# Side-chain replacements in a minibinder for ribosomal protein uL29

The target is large ribosomal subunit protein uL29.

Target sequence: MAVGISPGELRELTDEELIERLRESKEELFNLRFQMATGQLNNNRRLRTVRHEIARVYTVLRERELGLASGPGGANGEES

Starting binder sequence: SNSEEEKESEEKRQLKQLKKLLIEIFKELIAGEVSASIVLKIAKKNAKNVKSKEIKELVKEFLDILQEYQDGKISKAEFKKKMLKLIEKVRASL

A model of the two together, with the target as the first chain:
């Protein structure tokens, strides 16, 4: 899981790359939820980080679906 | 001494967390948002590290129910019934 990925970096990914990242993050989230529920070490920081990434990926995909953002090649991330 | 009281309190906390997880997994499986095979894989991996005998037994029961469902040995309605009984069993242990 890439903790340091910025919102601008996510917007550079294709829909396919975002969907794959979403799948990987959801599996890791499930693993962390199970570890917490079975009395293994708490990893609340990691859990929060993974949830945040999932939410950001959904937001990017939703913006593209609604026509509010363009995919790779049209991003103006360097303007900050 | 007080050490046994602390272990019992920790087990109750774990039981509450297990109940919440089972409810969430149950809803996700019924909705088709996660596959039974993925849940089985992850749950089996984590079950090896469970130290509480009570929690381990409850997790084993969950795995058995889910395996029967994945194998098509029980219907969706039977799966729901068995999962609700397991969740109640966890609640009764609190």
């Amino acid at each position: 899981m890439a903790v340091g990925i910025s919102p601008g970096e996510l917007r550079e990914l294709t829909d396919e790359e975002l969907i794959e990242r979403l799948r990987e993050s959801k599996e890791e989230l499930f693993n962390l939820r199970f570890q917490m529920a079975t009395g293994q070490l708490n990893n609340n920081r990691r859990l929060r980080t993974v949830r945040h990434e999932i939410a950001r990926v959904y937001t990017v995909l939703r913006e593209r679906e609604l026509g509010l953002a363009s995919g790779p090649g049209g991003a103006n991330g360097e303007e900050s | 001494s007080n050490s046994e009281e602390e272990k019992e309190s920790e087990e109750k906390r774990q039981l509450k967390q297990l109940k919440k997880l089972l409810i969430e997994i149950f809803k996700e499986l019924i909705a088709g948002e996660v596959s039974a095979s993925i849940v089985l894989k992850i749950a089996k991996k984590n079950a090896k590290n469970v130290k509480s005998k009570e929690i381990k037994e409850l997790v084993k029961e969950f795995l058995d129910i889910l395996q029967e469902y994945q194998d098509g040995k029980i219907s969706k309605a039977e799966f729901k019934k068995k999962m609700l009984k397991l969740i109640e069993k966890v609640r009764a242990s609190l």

All structures and changes in binding described here are computed predictions, not measurements.

## Q14R

What happens when arginine replaces Q14, which lies in the binder's first helix and rests against the target's G39?

Predicted binding stays about the same. R14 also rests on G39, and binder I55 now reaches target T38. Glycine has no side chain to pair with, so the added charge probably has little to do. The starting design is kept.

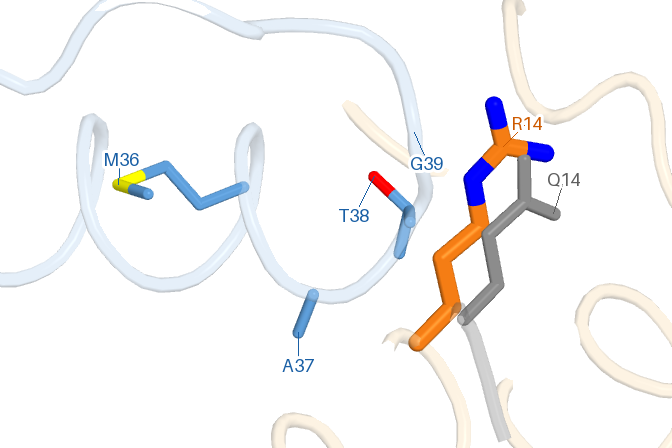
Q14R beside target residues M36 to G39, with the old side chain in gray, the new one in orange and the target's residues in blue. Dashes in these pictures mark polar contacts in a single prediction; the text goes by what most predictions agree on, which may be fewer bonds.

## E24Q

Binder E24, in the first helix, forms a salt bridge with target R33. What if it becomes neutral glutamine?

No real change in binding is predicted, and the replacement is set aside. Q24 hydrogen-bonds to R33, which may substitute for the charged pair, while binder L21 loses touch with target A37.

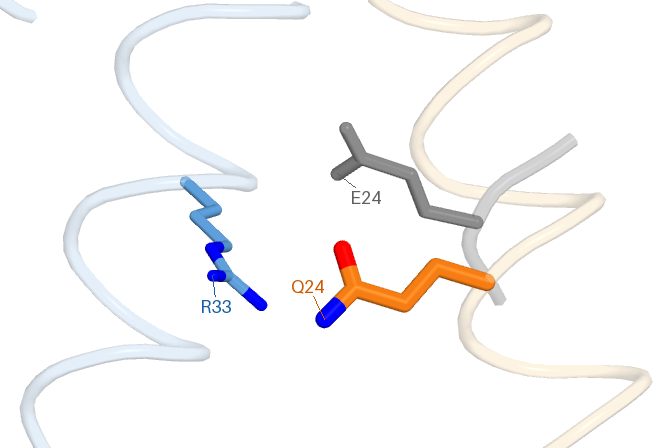
E24Q next to target R33.

## Q14N

How does the binder fare if Q14, lying against target G39, is shortened to asparagine?

It is expected to bind about as well as before, so Q14 stays. N14 only grazes target residues M36 to G39, and binder I55 again meets target T38. With both longer and shorter side chains tolerated, this position seems to contribute little.

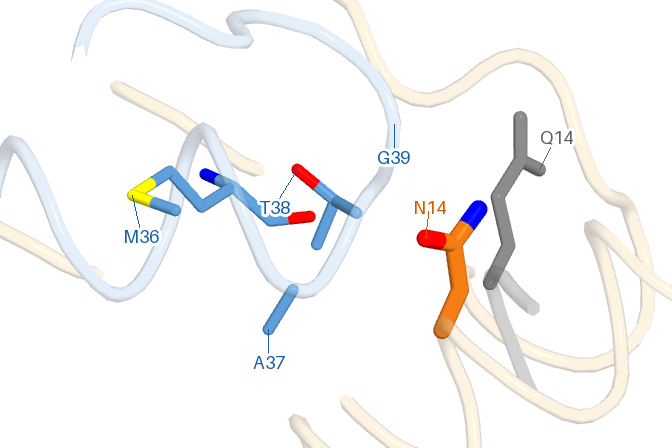
Q14N with target M36, A37, T38 and G39.

## N49T

N49 sits in a binder loop, touching target Q40. What does threonine do there?

The variant is predicted to bind much like the starting design and is not kept. T49 makes a hydrogen bond to Q40, but such a bond between loops may gain little over bonding to water.

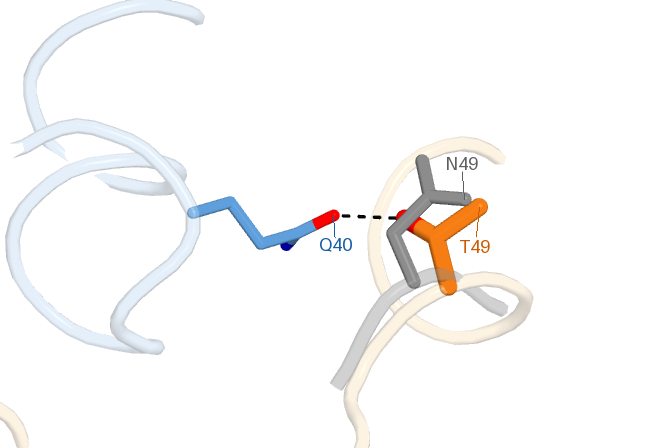
N49T beside target Q40.

## E24K

What follows from reversing the charge of binder E24, the salt-bridge partner of target R33?

Predicted binding hardly moves, and E24 remains. K24 only brushes R33, and binder E28 loses its own salt bridge to that arginine. Binder L18 takes over from L21 against target A37, and binder I55 meets target T38. Together with E24Q, this suggests that pairing charges with R33 is dispensable.

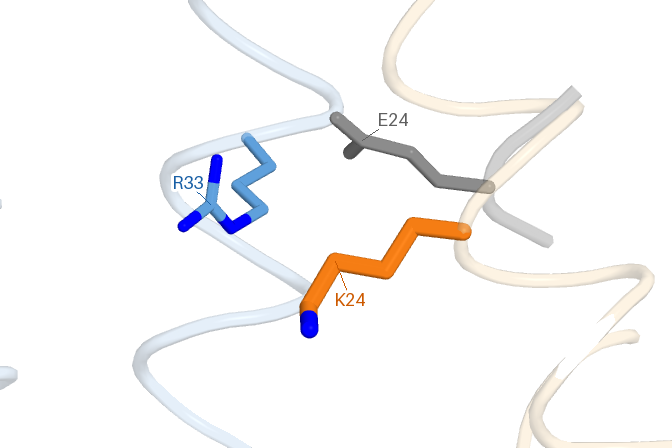
E24K next to target R33.

## L21W

L21, in the binder's first helix, lies against target R33, F34 and A37. How does the much larger tryptophan compare?

The two come out about level in predicted binding, so leucine stays. W21 keeps those neighbors and reaches target F30. Binder I55 gains target T38, while binder Q17 loses target A37. There appears to be room for a large nonpolar group, but no reward for the bulk.

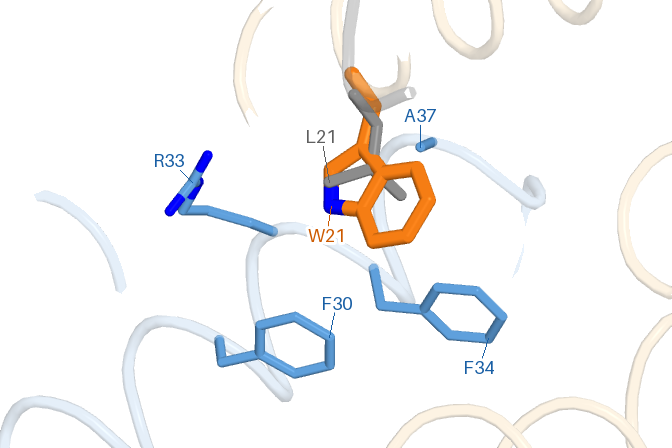
L21W among target F30, R33, F34 and A37.

## N46Q

N46, in the binder's second helix, hydrogen-bonds to target N31, leans on target F34 and makes a backbone hydrogen bond with target Q40. What if it is lengthened to glutamine?

The replacement leaves predicted binding essentially unchanged and is dropped. Q46 retains the N31 and F34 contacts but lacks the bond to Q40. The longer amide probably does much the same job.

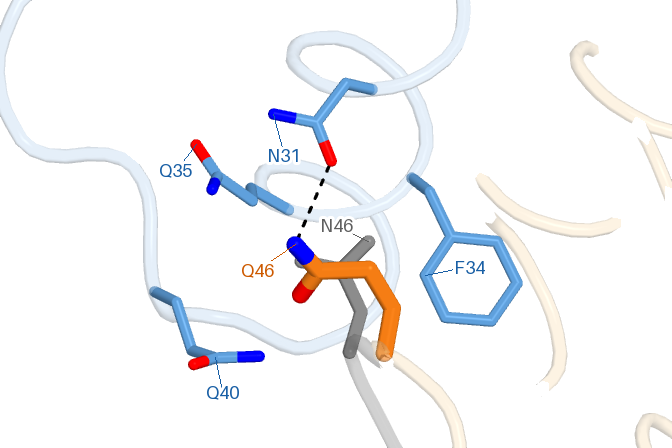
N46Q with target N31, F34, Q35 and Q40.

## I38A

Binder I38, in the second helix, only skims target E27. What comes of trimming it to alanine?

This is predicted to strengthen binding, and the variant becomes the best design so far. A38 sits against E27, and the preceding binder loop engages target K26, through a salt bridge from E33 and contact from V34. Binder Q14 gains target A37 as L21 loses it, and the bridge from binder E28 to target R33 disappears. A plausible reading is that the branched isoleucine held this end of the binder away from the target helix.

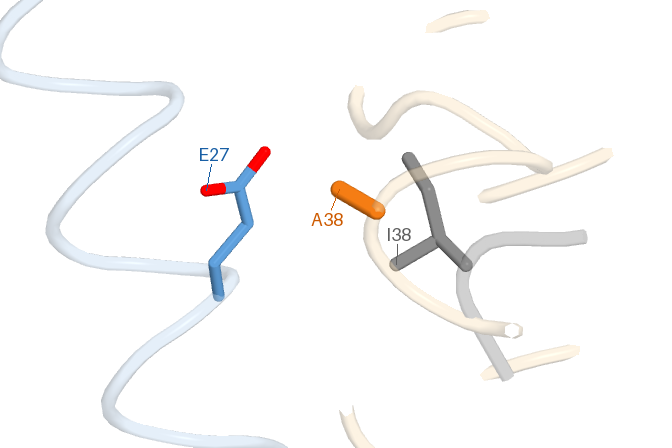
I38A beside target E27.

## L21Q and E24N

In the best design so far, binder L21 covers target F30, R33 and F34, while binder E24 has only glancing contact with R33. What happens when they become glutamine and asparagine?

The pair is predicted to weaken binding and is discarded. Q21 touches only R33, and N24 remains marginal. Binder V34 gains target E27, while binder N49 loses a hydrogen bond to target Q40. Uncovering the phenylalanines is the likelier cause, since position 24 tolerated earlier changes, but neither replacement is tested alone.

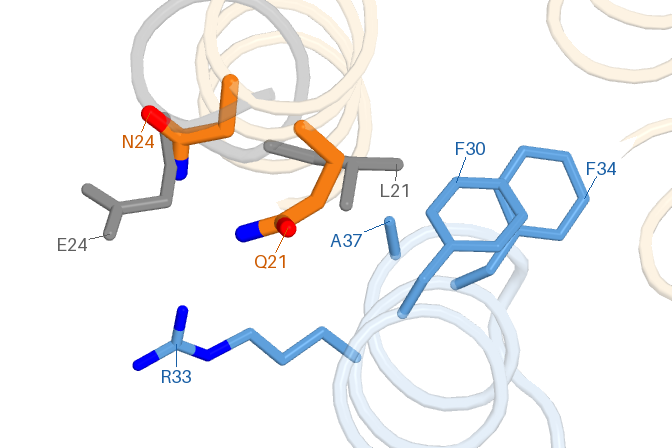
L21Q and E24N with target F30, R33, F34 and A37.

## I25L

I25, in the binder's first helix, rests on target F30. Does its isomer leucine behave differently?

Yes, leucine is predicted to weaken binding, so isoleucine stays. L25 still meets F30, but binder A43 no longer does, and binder E33 and V34 both lose target K26. Moving the side chain's branch point may alter how the binder seats around the ring.

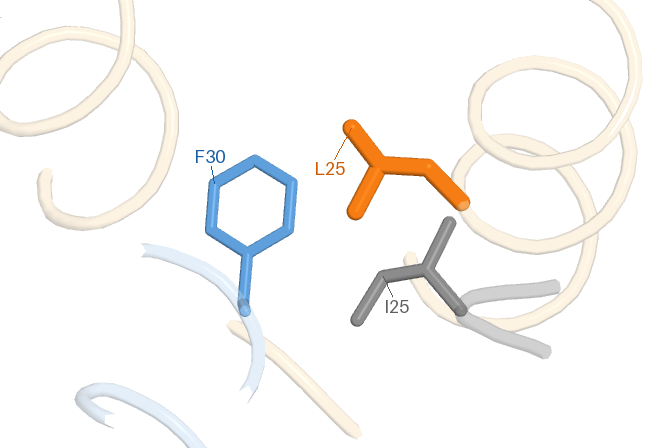
I25L against target F30.

## E10D

What is the effect of shortening E10, in the binder's first helix and only just within reach of target G39, to aspartate?

The predicted effect is negligible, and E10 is retained. D10 makes no lasting contact with the target, and there was probably little to lose this far out.

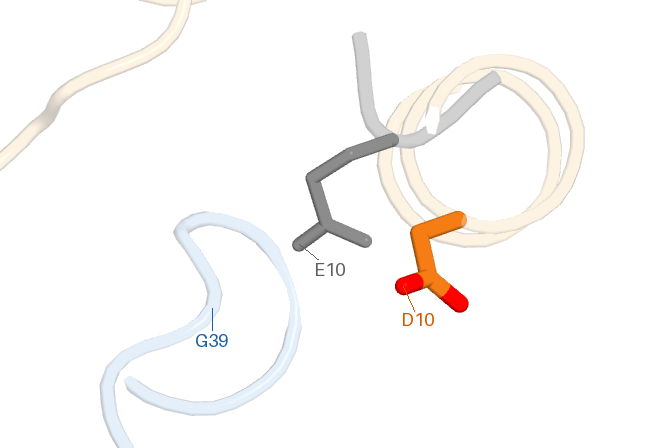
E10D near target G39.

## N46H

Binder N46 now hydrogen-bonds to target N31 and Q35 and lies against target F34. What does histidine make of this site?

Histidine is predicted to strengthen binding and joins A38 in the best design so far. H46 keeps the bond to N31, lies against F34 and Q35, and forms a backbone hydrogen bond with target Q40, although binder N49 loses its bond to Q40. Binder V34 gains target E27, as does binder S35 through a backbone hydrogen bond. The ring may suit this partly polar, partly aromatic site because it can hydrogen-bond while offering a broader face than asparagine or glutamine.

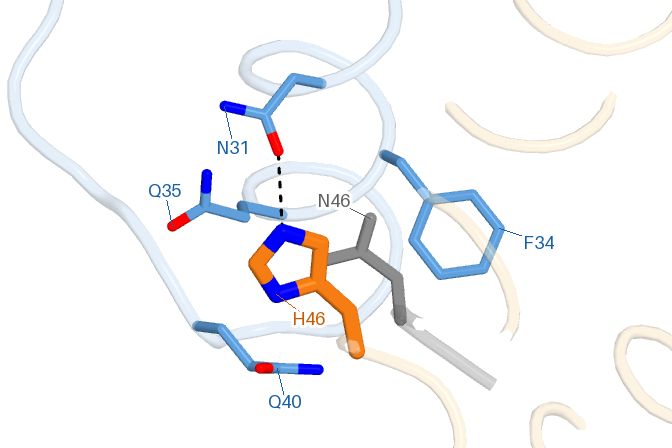
N46H with target N31, F34, Q35 and Q40.

## V50I and Y69K

V50, in a binder loop, touches target T38, whereas Y69, in the third helix, has no persistent target contact. What if they become isoleucine and lysine?

Together they are predicted to strengthen binding, and both enter the best design so far. I50 stays on T38, joined by binder I55, while K69 remains off the interface. Binder L18 gains target F34 and A37, and binder A43 loses target F30. Isoleucine's extra carbon may fill out the nonpolar cluster around T38, but the two replacements' effects cannot be separated.

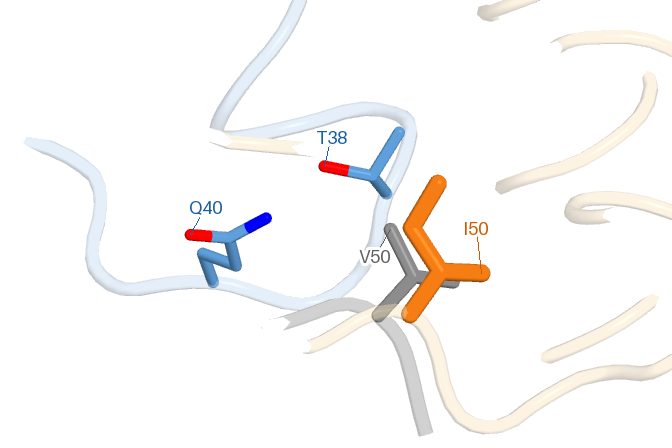
V50I with target T38 and Q40.

## L22M and I25L

In the binder's first helix, L22 makes no regular contact with the target and I25 lies on target F30. How do methionine at 22 and leucine at 25 work together?

Binding is predicted to weaken, and neither is kept. M22 stays clear of the target, L25 still touches F30, and binder A43 regains it. Binder V34 and S35, however, let go of target E27. I25L alone also loosened this loop, so it may account for the result, though the part played by M22 is unknown.

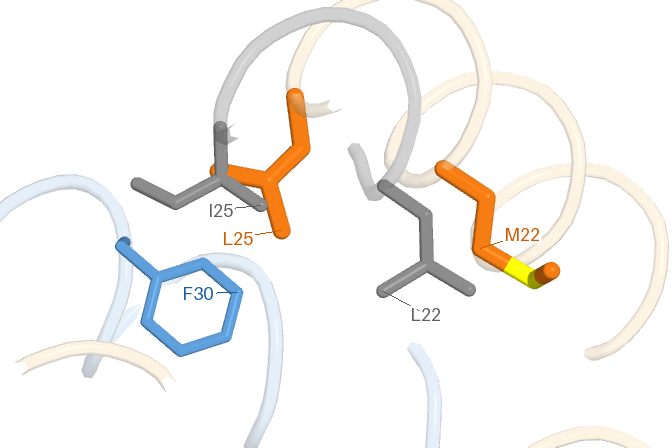
I25L and L22M, with target F30.

## L18Q

L18, in the binder's first helix, now nestles against target F34 and A37. What does glutamine, polar and of similar size, do in its place?

It is predicted to weaken binding sharply and is rejected. Q18 hydrogen-bonds to the backbone of A37 but leaves F34. The contacts shift along the helix: binder L21 trades target F30 and F34 for M36 and A37, and binder L22 gains A37 as Q17 loses it. The new hydrogen bond seems a poor exchange for nonpolar cover on the aromatic rings.

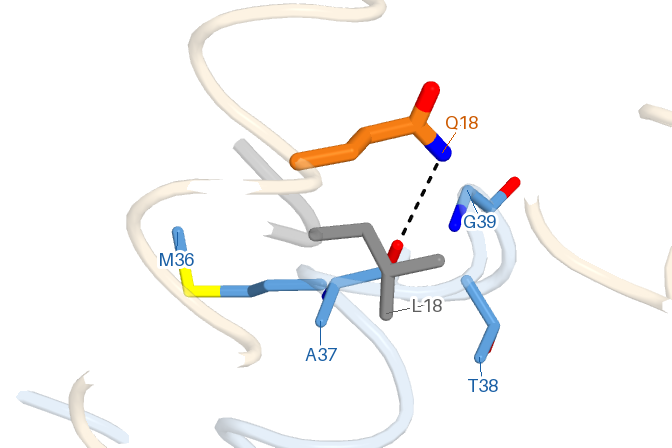
L18Q with target M36 to G39, the old binder superimposed on the new pose.

## Q17M and L21Q

Binder Q17 touches target A37, and binder L21 spans target F30, R33 and F34. What results from making the first methionine and the second glutamine?

This combination is predicted to weaken binding and is not adopted. M17 loses hold of the target, while Q21 turns to A37 and hydrogen-bonds to its backbone. Binder L18 leaves target F34 and reaches G39, binder L22 and I25 pick up target A37 and R33 respectively, and binder S35 loses its bond to target E27. Both variants containing L21Q fare worse, which suggests that position 21 should be nonpolar, though neither isolates it.

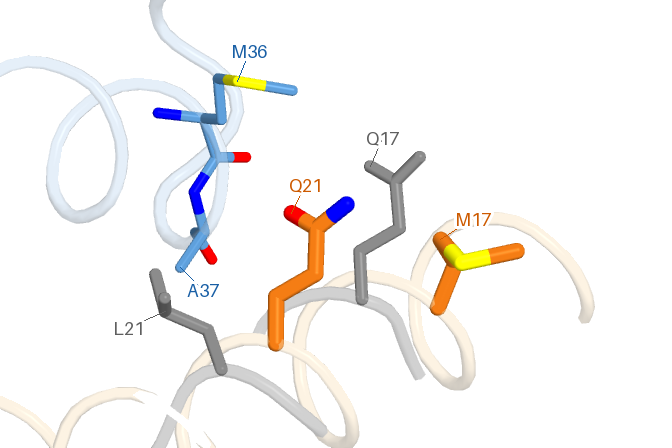
L21Q and Q17M with target M36 and A37, the old binder superimposed on the new pose.

## The final design

The best design overall carries I38A, N46H, V50I and Y69K. It is predicted to bind far more strongly than the starting design, and its interface is modelled with confidence.

Final binder sequence: SNSEEEKESEEKRQLKQLKKLLIEIFKELIAGEVSASAVLKIAKKHAKNIKSKEIKELVKEFLDILQEKQDGKISKAEFKKKMLKLIEKVRASL

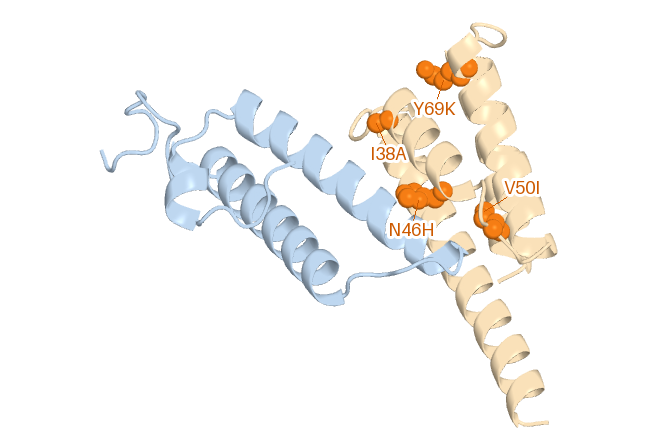
The final complex, with the target in pale blue, the binder in pale orange and the side chains that differ from the start as orange spheres.

## What does uL29 want from a binder?

The predictions favor nonpolar cover over the target's F30, F34 and A37. Binder L18, L21 and I25 supply it from the first helix, supported by V39, I42, A43 and V59. Leucine suits position 18, position 21 accepts leucine or tryptophan, and position 25 prefers isoleucine.

Around this patch, they favor small alanine at binder position 38, which seems to let the adjoining loop reach target K26 and E27, and histidine at 46, bonding to target N31 while lying against F34. Binder I50 and I55 cover target T38, although I50 is favored only as tested, together with K69.

The replacements to avoid are glutamine at binder position 18, probably also at 21, and leucine at 25. The changes tried singly at binder positions 10, 14, 24 and 49 make little predicted difference, even when they add a hydrogen bond or remove a salt bridge.